# Side-chain substitutions in a minibinder for a (2Fe-2S)-binding protein

The target was a (2Fe-2S)-binding protein from Spirochaetota, or possibly one domain of it. The site of interest was a surface assembled from several loops, short strands and a few helical residues.

Target sequence: MMIPFTLNGSEVFIDANPGERLVHVLRRFGLAGTKEGCLSGKCGSCMVLLNGNAVPSCIIPIFQVKNTTIMTIEKFAETDAYADIVEGFRLAGVSMCGFCNTGKILTAHTLLEENIKPTKQDINNWFSGNLCRCTSIDDLYAGVRQAGLLRRKRDHGK

The binder was a 65-residue miniprotein with two helices joined by a loop.

Starting binder sequence: PSMRERIKREARRLLKIFKEEYDKALKLTKDHYERHGNKRFYRVLTKDMRETYEKTKAELEALLQ

Predicted complex (target, then binder):
Amino acid sequence: MMIPFTLNGSEVFIDANPGERLVHVLRRFGLAGTKEGCLSGKCGSCMVLLNGNAVPSCIIPIFQVKNTTIMTIEKFAETDAYADIVEGFRLAGVSMCGFCNTGKILTAHTLLEENIKPTKQDINNWFSGNLCRCTSIDDLYAGVRQAGLLRRKRDHGK
Amino acid sequence: PSMRERIKREARRLLKIFKEEYDKALKLTKDHYERHGNKRFYRVLTKDMRETYEKTKAELEALLQ
């Protein structure tokens, strides 16, 4: 079955079994930053943006992406939004382990799109279940707030 | 087997695969929703999964006519 979608800004057509999971298709394209982890939507290592929303690609069957836009961490890493989040996390001392980085970054991005000045309750709600042992809710709150400040400074300087 | 018979056989195969994968994906999404925040987004996602499944199912069923 041929499935058209936009991947990282390019139109693609893939021949896949329609029940094939998005994470496996992305890895066939060589997008290794989208990692297989728990394969059950728990760990966040496979997170992508589907039409701008952070989703675990391991639970998304490929037929769901027909005529949608997918952005992986590889492409998002080229954006100012990514740079502001990573710097905000660095300034706040947020721990950046290899398995959880993708999920933290993309979740923070979508939260800041929804609310540029998120409360601690917003952090608790948006990162619920995605917390790793190396990062506390207080650290995530500080990191996301710093990222929000950097994003606002960038937007005002334009 | 005729072209028509090959198309129908593939359509029946795909219908079975779609049902199995949809049920699995729906369960994993609901389990994720129960563990993780952004309940509004995941409610929209499960609605979209159902609608996409029903549309794809209808397209494949039309090939069986």

Each variant was made from the running best and ranked against it, beginning with the starting design, which could not be placed on the target with confidence. All structures and outcomes here are computational predictions, with no experimental testing behind them. Substitutions always refer to the binder.

## Variant 1: R40->Y/E59->W

Two charged residues on helix 2, R40 and E59, became aromatic; neither had contacts that could be assigned. Predicted binding was reduced, and the starting design remained the running best. The variant had no reliable placement either, so contacts could not explain the decline.

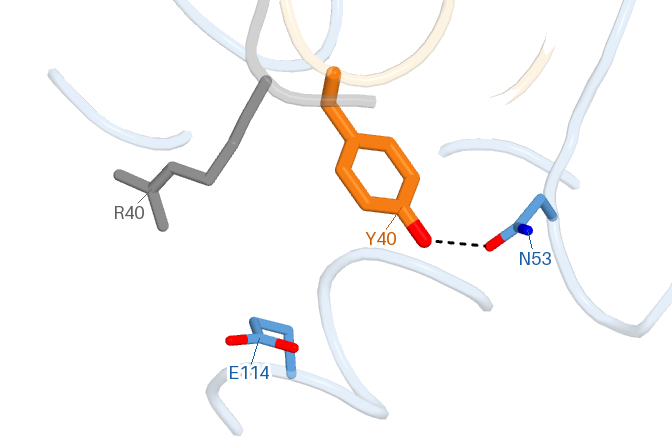
R40->Y near target N53 and E114, with the old side chain in gray, the new one in orange and target residues in blue. Only one of the repeated predictions is pictured each time, with dashes for its possible hydrogen bonds; the discussion ignores those that don't recur across predictions.

## Variant 2: K24->A/E59->D

K24 on helix 1 was trimmed to alanine, and E59 was shortened to aspartate. Their target partners, if any, were unknown. Predicted binding was essentially unchanged, and neither substitution was kept. Removing one positive charge and shortening an acid left the binder's position unresolved.

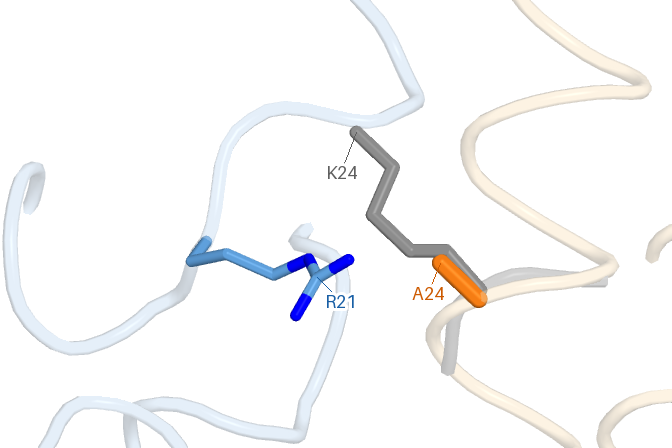
K24->A, shown with target R21.

## Variant 3: K24->L

The same lysine, still without assignable contacts, became leucine, a nonpolar residue well suited to helices. This made no appreciable difference to predicted binding, so the starting design stayed. The modelled complex was too uncertain to show whether leucine reached the target.

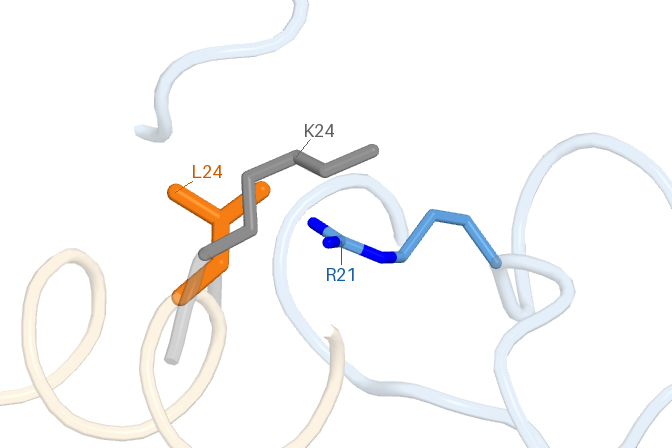
K24->L beside target R21.

## Variant 4: I17->P/H36->F

On helix 1, proline replaced I17 and phenylalanine replaced H36, neither of which had a known partner. The variant was about as good a predicted binder as the start and was set aside. Proline usually disrupts a helix, but with neither design docking convincingly, there may have been little to lose.

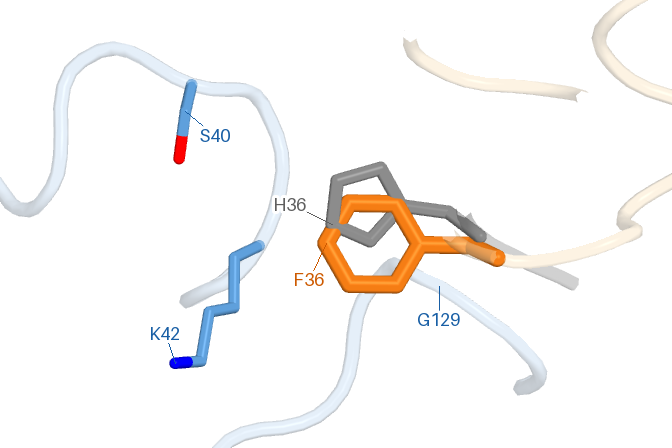
H36->F near target S40, K42 and G129, with the old binder laid onto the new pose.

## Variant 5: E21->V/R40->K

E21 on helix 1 became valine, while R40 became lysine. The uncertain starting complex offered no contacts for either. Predicted binding was improved, and this variant became the running best.

The binder now had a defined position. Its V21 rested against target G19, P61 and F63, whereas K40 made no consistent contact. A small hydrophobic side chain plausibly suited that patch better than glutamate, whose charge is costly to remove from water. The two substitutions came together, however, so valine's role was an inference.

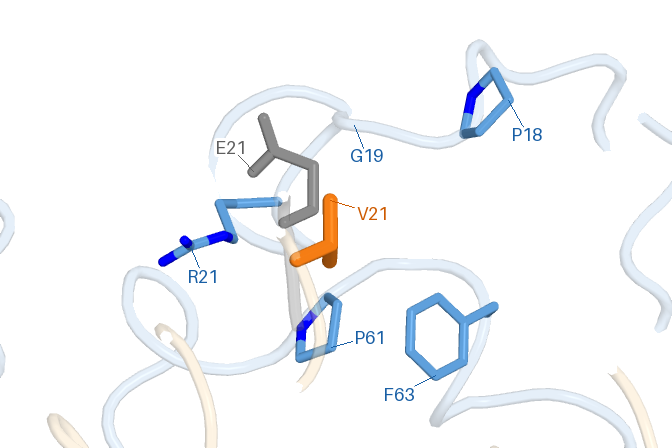
E21->V among target P18, G19, R21, P61 and F63.

## Variant 6: A25->R/F41->H

A25 on helix 1, which lay against target P61, became arginine. F41 on helix 2, which touched target N53 and V55, became histidine. The result was a far poorer predicted binder, and both substitutions were dropped.

The binder could no longer be placed reliably. Arginine may have been too large for the space alanine occupied, although a cost from histidine could not be excluded.

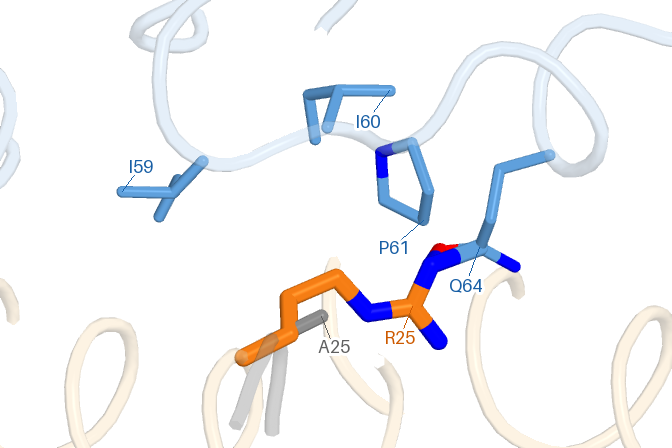
A25->R with target I59, I60, P61 and Q64.

## Variant 7: L45->V

L45 on helix 2 only grazed target L50, V55, I60 and Q64 before it was shortened to valine. This reduced predicted binding, so leucine stayed.

The binder's placement again became uncertain. Valine has less reach than leucine and is less favorable in a helix, and either property could have mattered opposite this largely nonpolar patch. Light contact did not make the leucine dispensable.

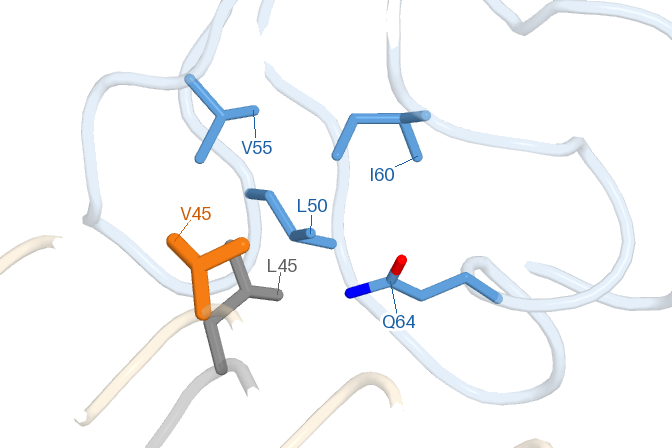
L45->V opposite target L50, V55, I60 and Q64.

## Variant 8: K24->L/M49->A

K24, whose positive charge sat close to that of target R21, became leucine. M49 on helix 2, which touched target Q64, became alanine. Predicted binding was improved, and both were carried forward.

The binder shifted, with L24 meeting target P61 and A49 still against target Q64. Binder V21 gained target P18, and binder L28 traded target S40 for R21 and P61. Binder L14 and H32 lost target P18 and P56, respectively.

Relief of charge repulsion may have helped, and the smaller alanine may have let the helices settle differently. K24->L alone had been neutral in the starting design, so any benefit from it probably depended on the other substitutions.

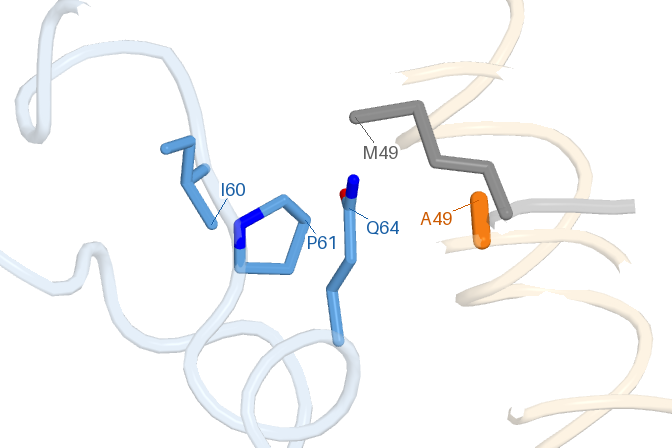
M49->A near target I60, P61 and Q64.

## Variant 9: N38->S

N38, in the binder's connecting loop, lay against target S128 and hydrogen-bonded to its backbone. Replacing it with serine gave a poorer predicted binder, and asparagine was retained.

S38 merely brushed target S128 and G129, and binder H36 lost its contact with G129. Serine can form hydrogen bonds, but it was probably too short to make this one.

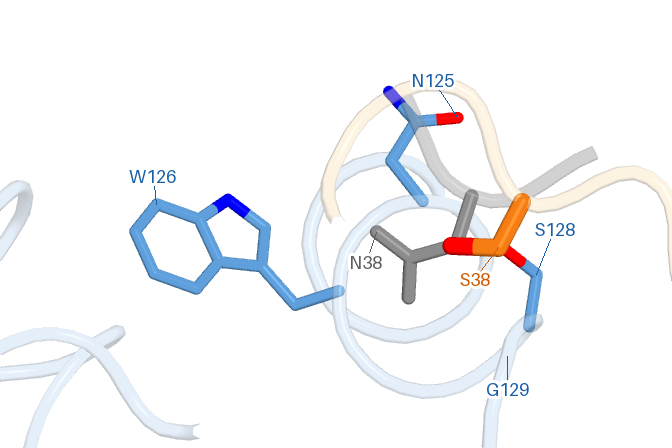
N38->S beside target N125, W126, S128 and G129.

## Variant 10: D48->Q

D48 on helix 2 touched target L50 and Q64, forming a hydrogen bond with the latter. With glutamine in its place, predicted binding was improved, giving a new running best.

Q48 lay against target L50 and T68 and hydrogen-bonded to target N51. A longer, neutral side chain probably suited the neighboring leucine better than a short, charged one, while still offering a polar tip.

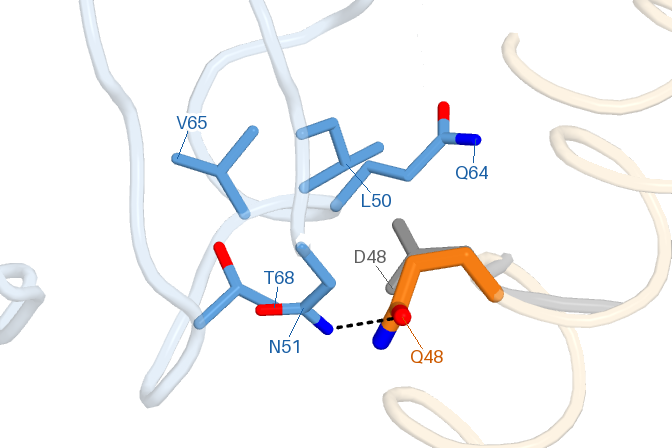
D48->Q among target L50, N51, Q64, V65 and T68.

## Variant 11: F18->I/K40->R

F18 on helix 1, in contact with target M1 and F63, became isoleucine. K40, by now resting on target W126, returned to arginine. The pair made a better predicted binder and was kept.

I18 touched only target F63, R40 stayed on target W126, and binder Q48 lost its hydrogen bond to target N51. These contacts did not explain the gain, and neither substitution could be credited separately.

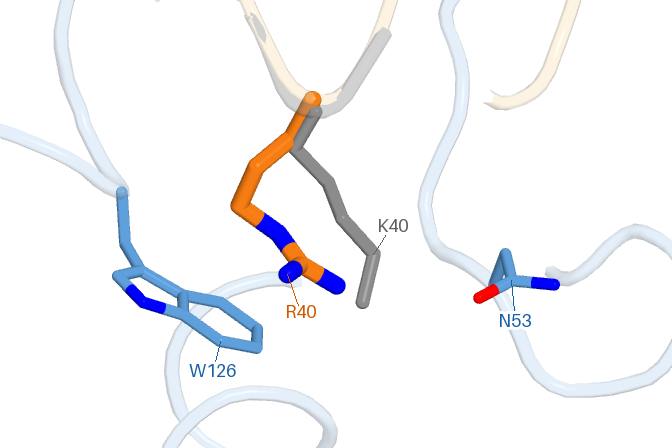
K40->R with target N53 and W126.

## Variant 12: F41->N

The ring of F41 covered target M47, V55 and P56 until it was exchanged for asparagine. Predicted binding stayed about the same, and the running best kept phenylalanine.

N41 hydrogen-bonded to target N130, and binder H36 gained a backbone hydrogen bond with target S128. These polar interactions may have offset the lost hydrophobic packing.

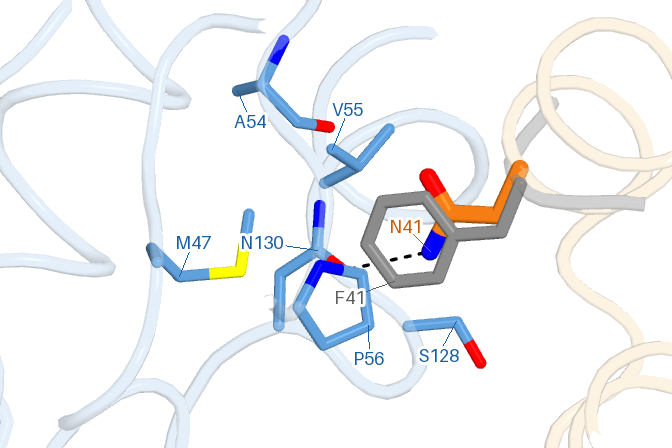
F41->N near target M47, A54, V55, P56, S128 and N130.

## Variant 13: V21->S/L28->I

V21, nestled among target P18, G19, P61 and F63, became serine. Farther along helix 1, L28, which touched target R21, I59 and P61, became isoleucine. Predicted binding was reduced, and the variant was discarded.

S21 kept only target F63, whereas I28 kept all of leucine's partners. Binder I17 reached target P18 and binder Q48 regained its bond to target N51, but these did not compensate. A small polar residue in a nonpolar patch was the likelier cause, though isoleucine's different shape may also have mattered.

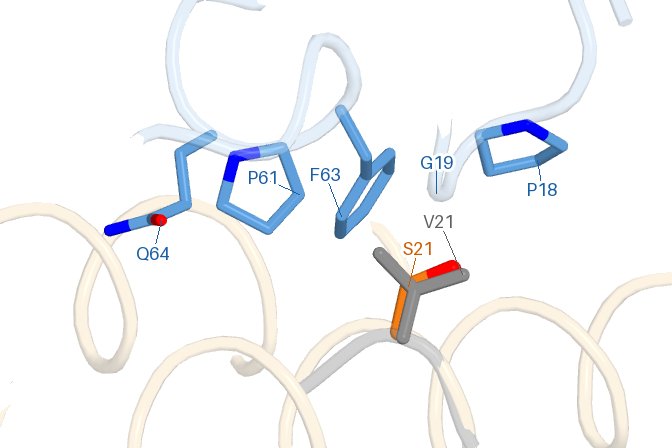
V21->S among target P18, G19, P61, F63 and Q64.

## Variant 14: R40->L

Leucine replaced R40, which leaned on target W126. Predicted binding was effectively unchanged, so arginine stayed. L40 touched the same tryptophan, suggesting that this contact did not require a positive charge.

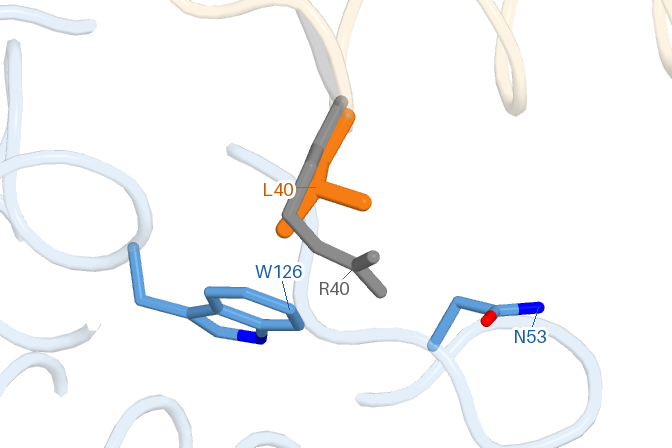
R40->L beside target N53 and W126.

## Variant 15: L28->A/R40->P

L28, spanning target R21, I59 and P61, was cut back to alanine, and R40, on target W126, became proline. This was a poorer predicted binder and was not carried forward.

A28 only skimmed target I59, while P40 still met W126. Binder L24 lost target P61, and binder F41 lost target V55. In exchange, binder I18 reached target M1, and binder H36 and N38 gained backbone-mediated hydrogen bonds with target S128 and W126, respectively. Lost hydrophobic bulk, a proline-induced change at the start of helix 2, or both could have been responsible.

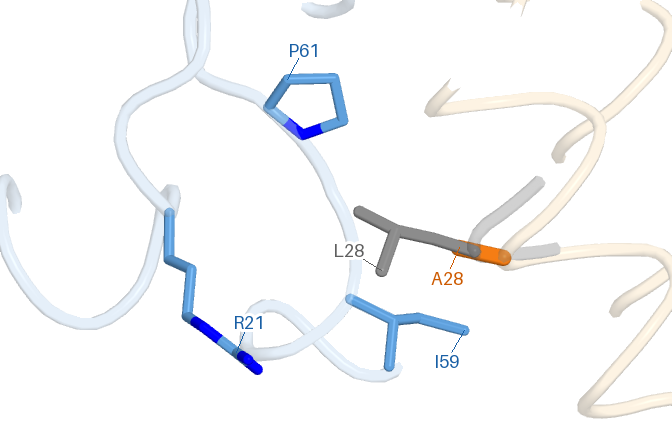
L28->A opposite target R21, I59 and P61.

## Variant 16: R35->K/L45->Y

R35 on helix 1, in glancing contact with target S40, became lysine. L45, now seated against target V55, I59 and I60, became tyrosine. Together they reduced predicted binding, leaving the running best in place.

K35 had no persistent partner, and Y45 retained only target I60. Binder F41 traded target M47 for I59, binder Q48 traded target T68 for a hydrogen bond to N51, binder A49 lost target Q64, and binder I17 gained target P18. The rearrangement along helix 2 suggested that tyrosine fitted poorly, although its effect was not isolated.

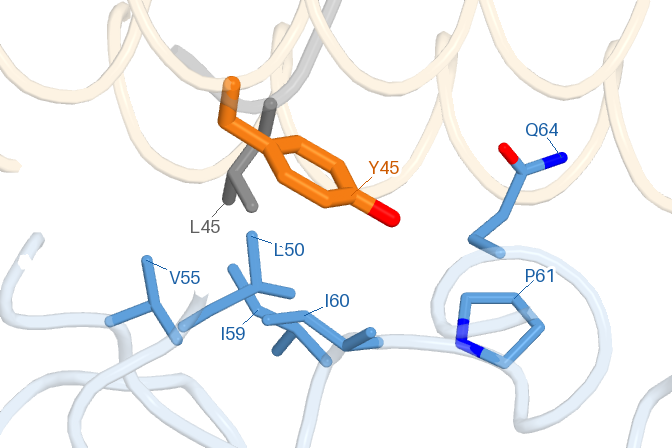
L45->Y with target L50, V55, I59, I60, P61 and Q64.

## Variant 17: I18->E/H32->Q

I18, against target F63, became glutamate. H32 on helix 1, which touched target G41 and I59 and hydrogen-bonded to the G41 backbone, became glutamine. Predicted binding was reduced, and neither was kept.

Q32 reproduced histidine's contacts, and E18 added a salt bridge to target K66 while staying on F63. Binder I17 gained target P18 and F63, and binder H36 hydrogen-bonded to target S40. However, binder T52 and T56 lost F63, and binder V21 lost target G19. A charge beside the target's aromatic ring may have cost more than the salt bridge returned, though glutamine could have contributed too.

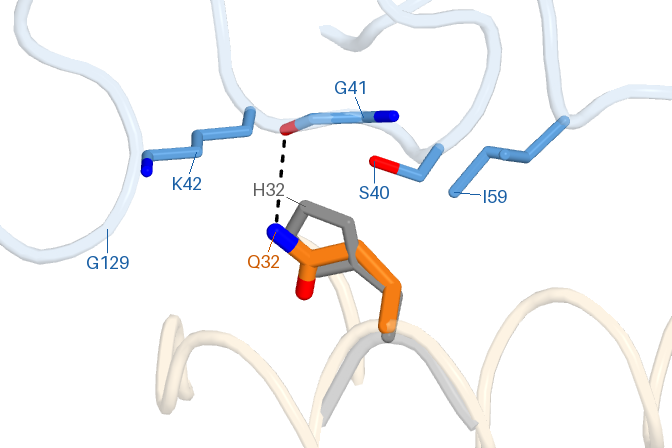
H32->Q near target S40, G41, K42, I59 and G129.

## Variant 18: V21->F/Y22->R

V21, touching target P18, G19, P61 and F63, was enlarged to phenylalanine. Its neighbor Y22, which had no regular target contact, became arginine. The variant proved a poorer predicted binder and was dropped.

F21 lost target P61 but kept the other partners, and R22 found none. The ring may have been too bulky to sit where valine had, although replacing Y22 could also have affected the binder's own fold.

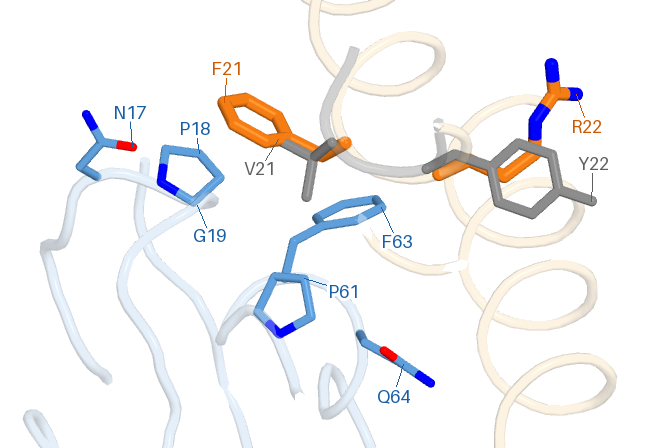
V21->F/Y22->R with target N17, P18, G19, P61, F63 and Q64.

## The overall best design

Variant 11 ranked best overall. It was a far better predicted binder than the start, with a confidently modelled interface. It carried F18->I/E21->V/K24->L/D48->Q/M49->A, with position 40 back at its original arginine.

Final binder sequence: PSMRERIKREARRLLKIIKEVYDLALKLTKDHYERHGNKRFYRVLTKQARETYEKTKAELEALLQ

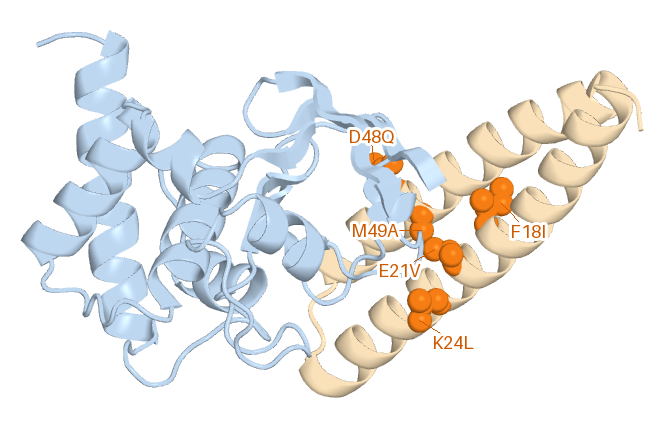
The whole final complex, with the target in pale blue, the binder in pale orange and side chains that differ from the start as orange spheres.

## What this target wants from a binder

The predictions favored a nonpolar face on helix 1, formed by binder I18, V21, L24, A25 and L28, over target I59, P61 and F63. Size appeared to matter, with compact valine at 21, small alanine at 25 and leucine at 28. Variants with serine or phenylalanine at 21, arginine at 25, alanine or isoleucine at 28, or glutamate at 18 all fared worse, though each carried a second substitution.

On helix 2, they favored leucine at 45 against target V55, I59 and I60, and glutamine over aspartate at 48 beside target L50; single substitutions supported both. Alanine at 49, facing target Q64, was favored as part of a pair. Positions 40 and 41 were more permissive, accepting leucine and asparagine, respectively.

Polar contacts framed this core. Binder H32, N38 and T52 hydrogen-bonded to the target backbone at G41, S128 and Q64, respectively, while binder T56 and E59 engaged target K66. Of these, only N38 was varied alone, and the predictions preferred it to the shorter serine.

Overall, the predictions favored aliphatic side chains sized to the central patch, with polar groups long enough to reach its edges. They argued against shortening binder L45 or N38 and, more tentatively, against crowding the core, placing charge on the target's nonpolar surface, or setting a positive side chain beside target R21.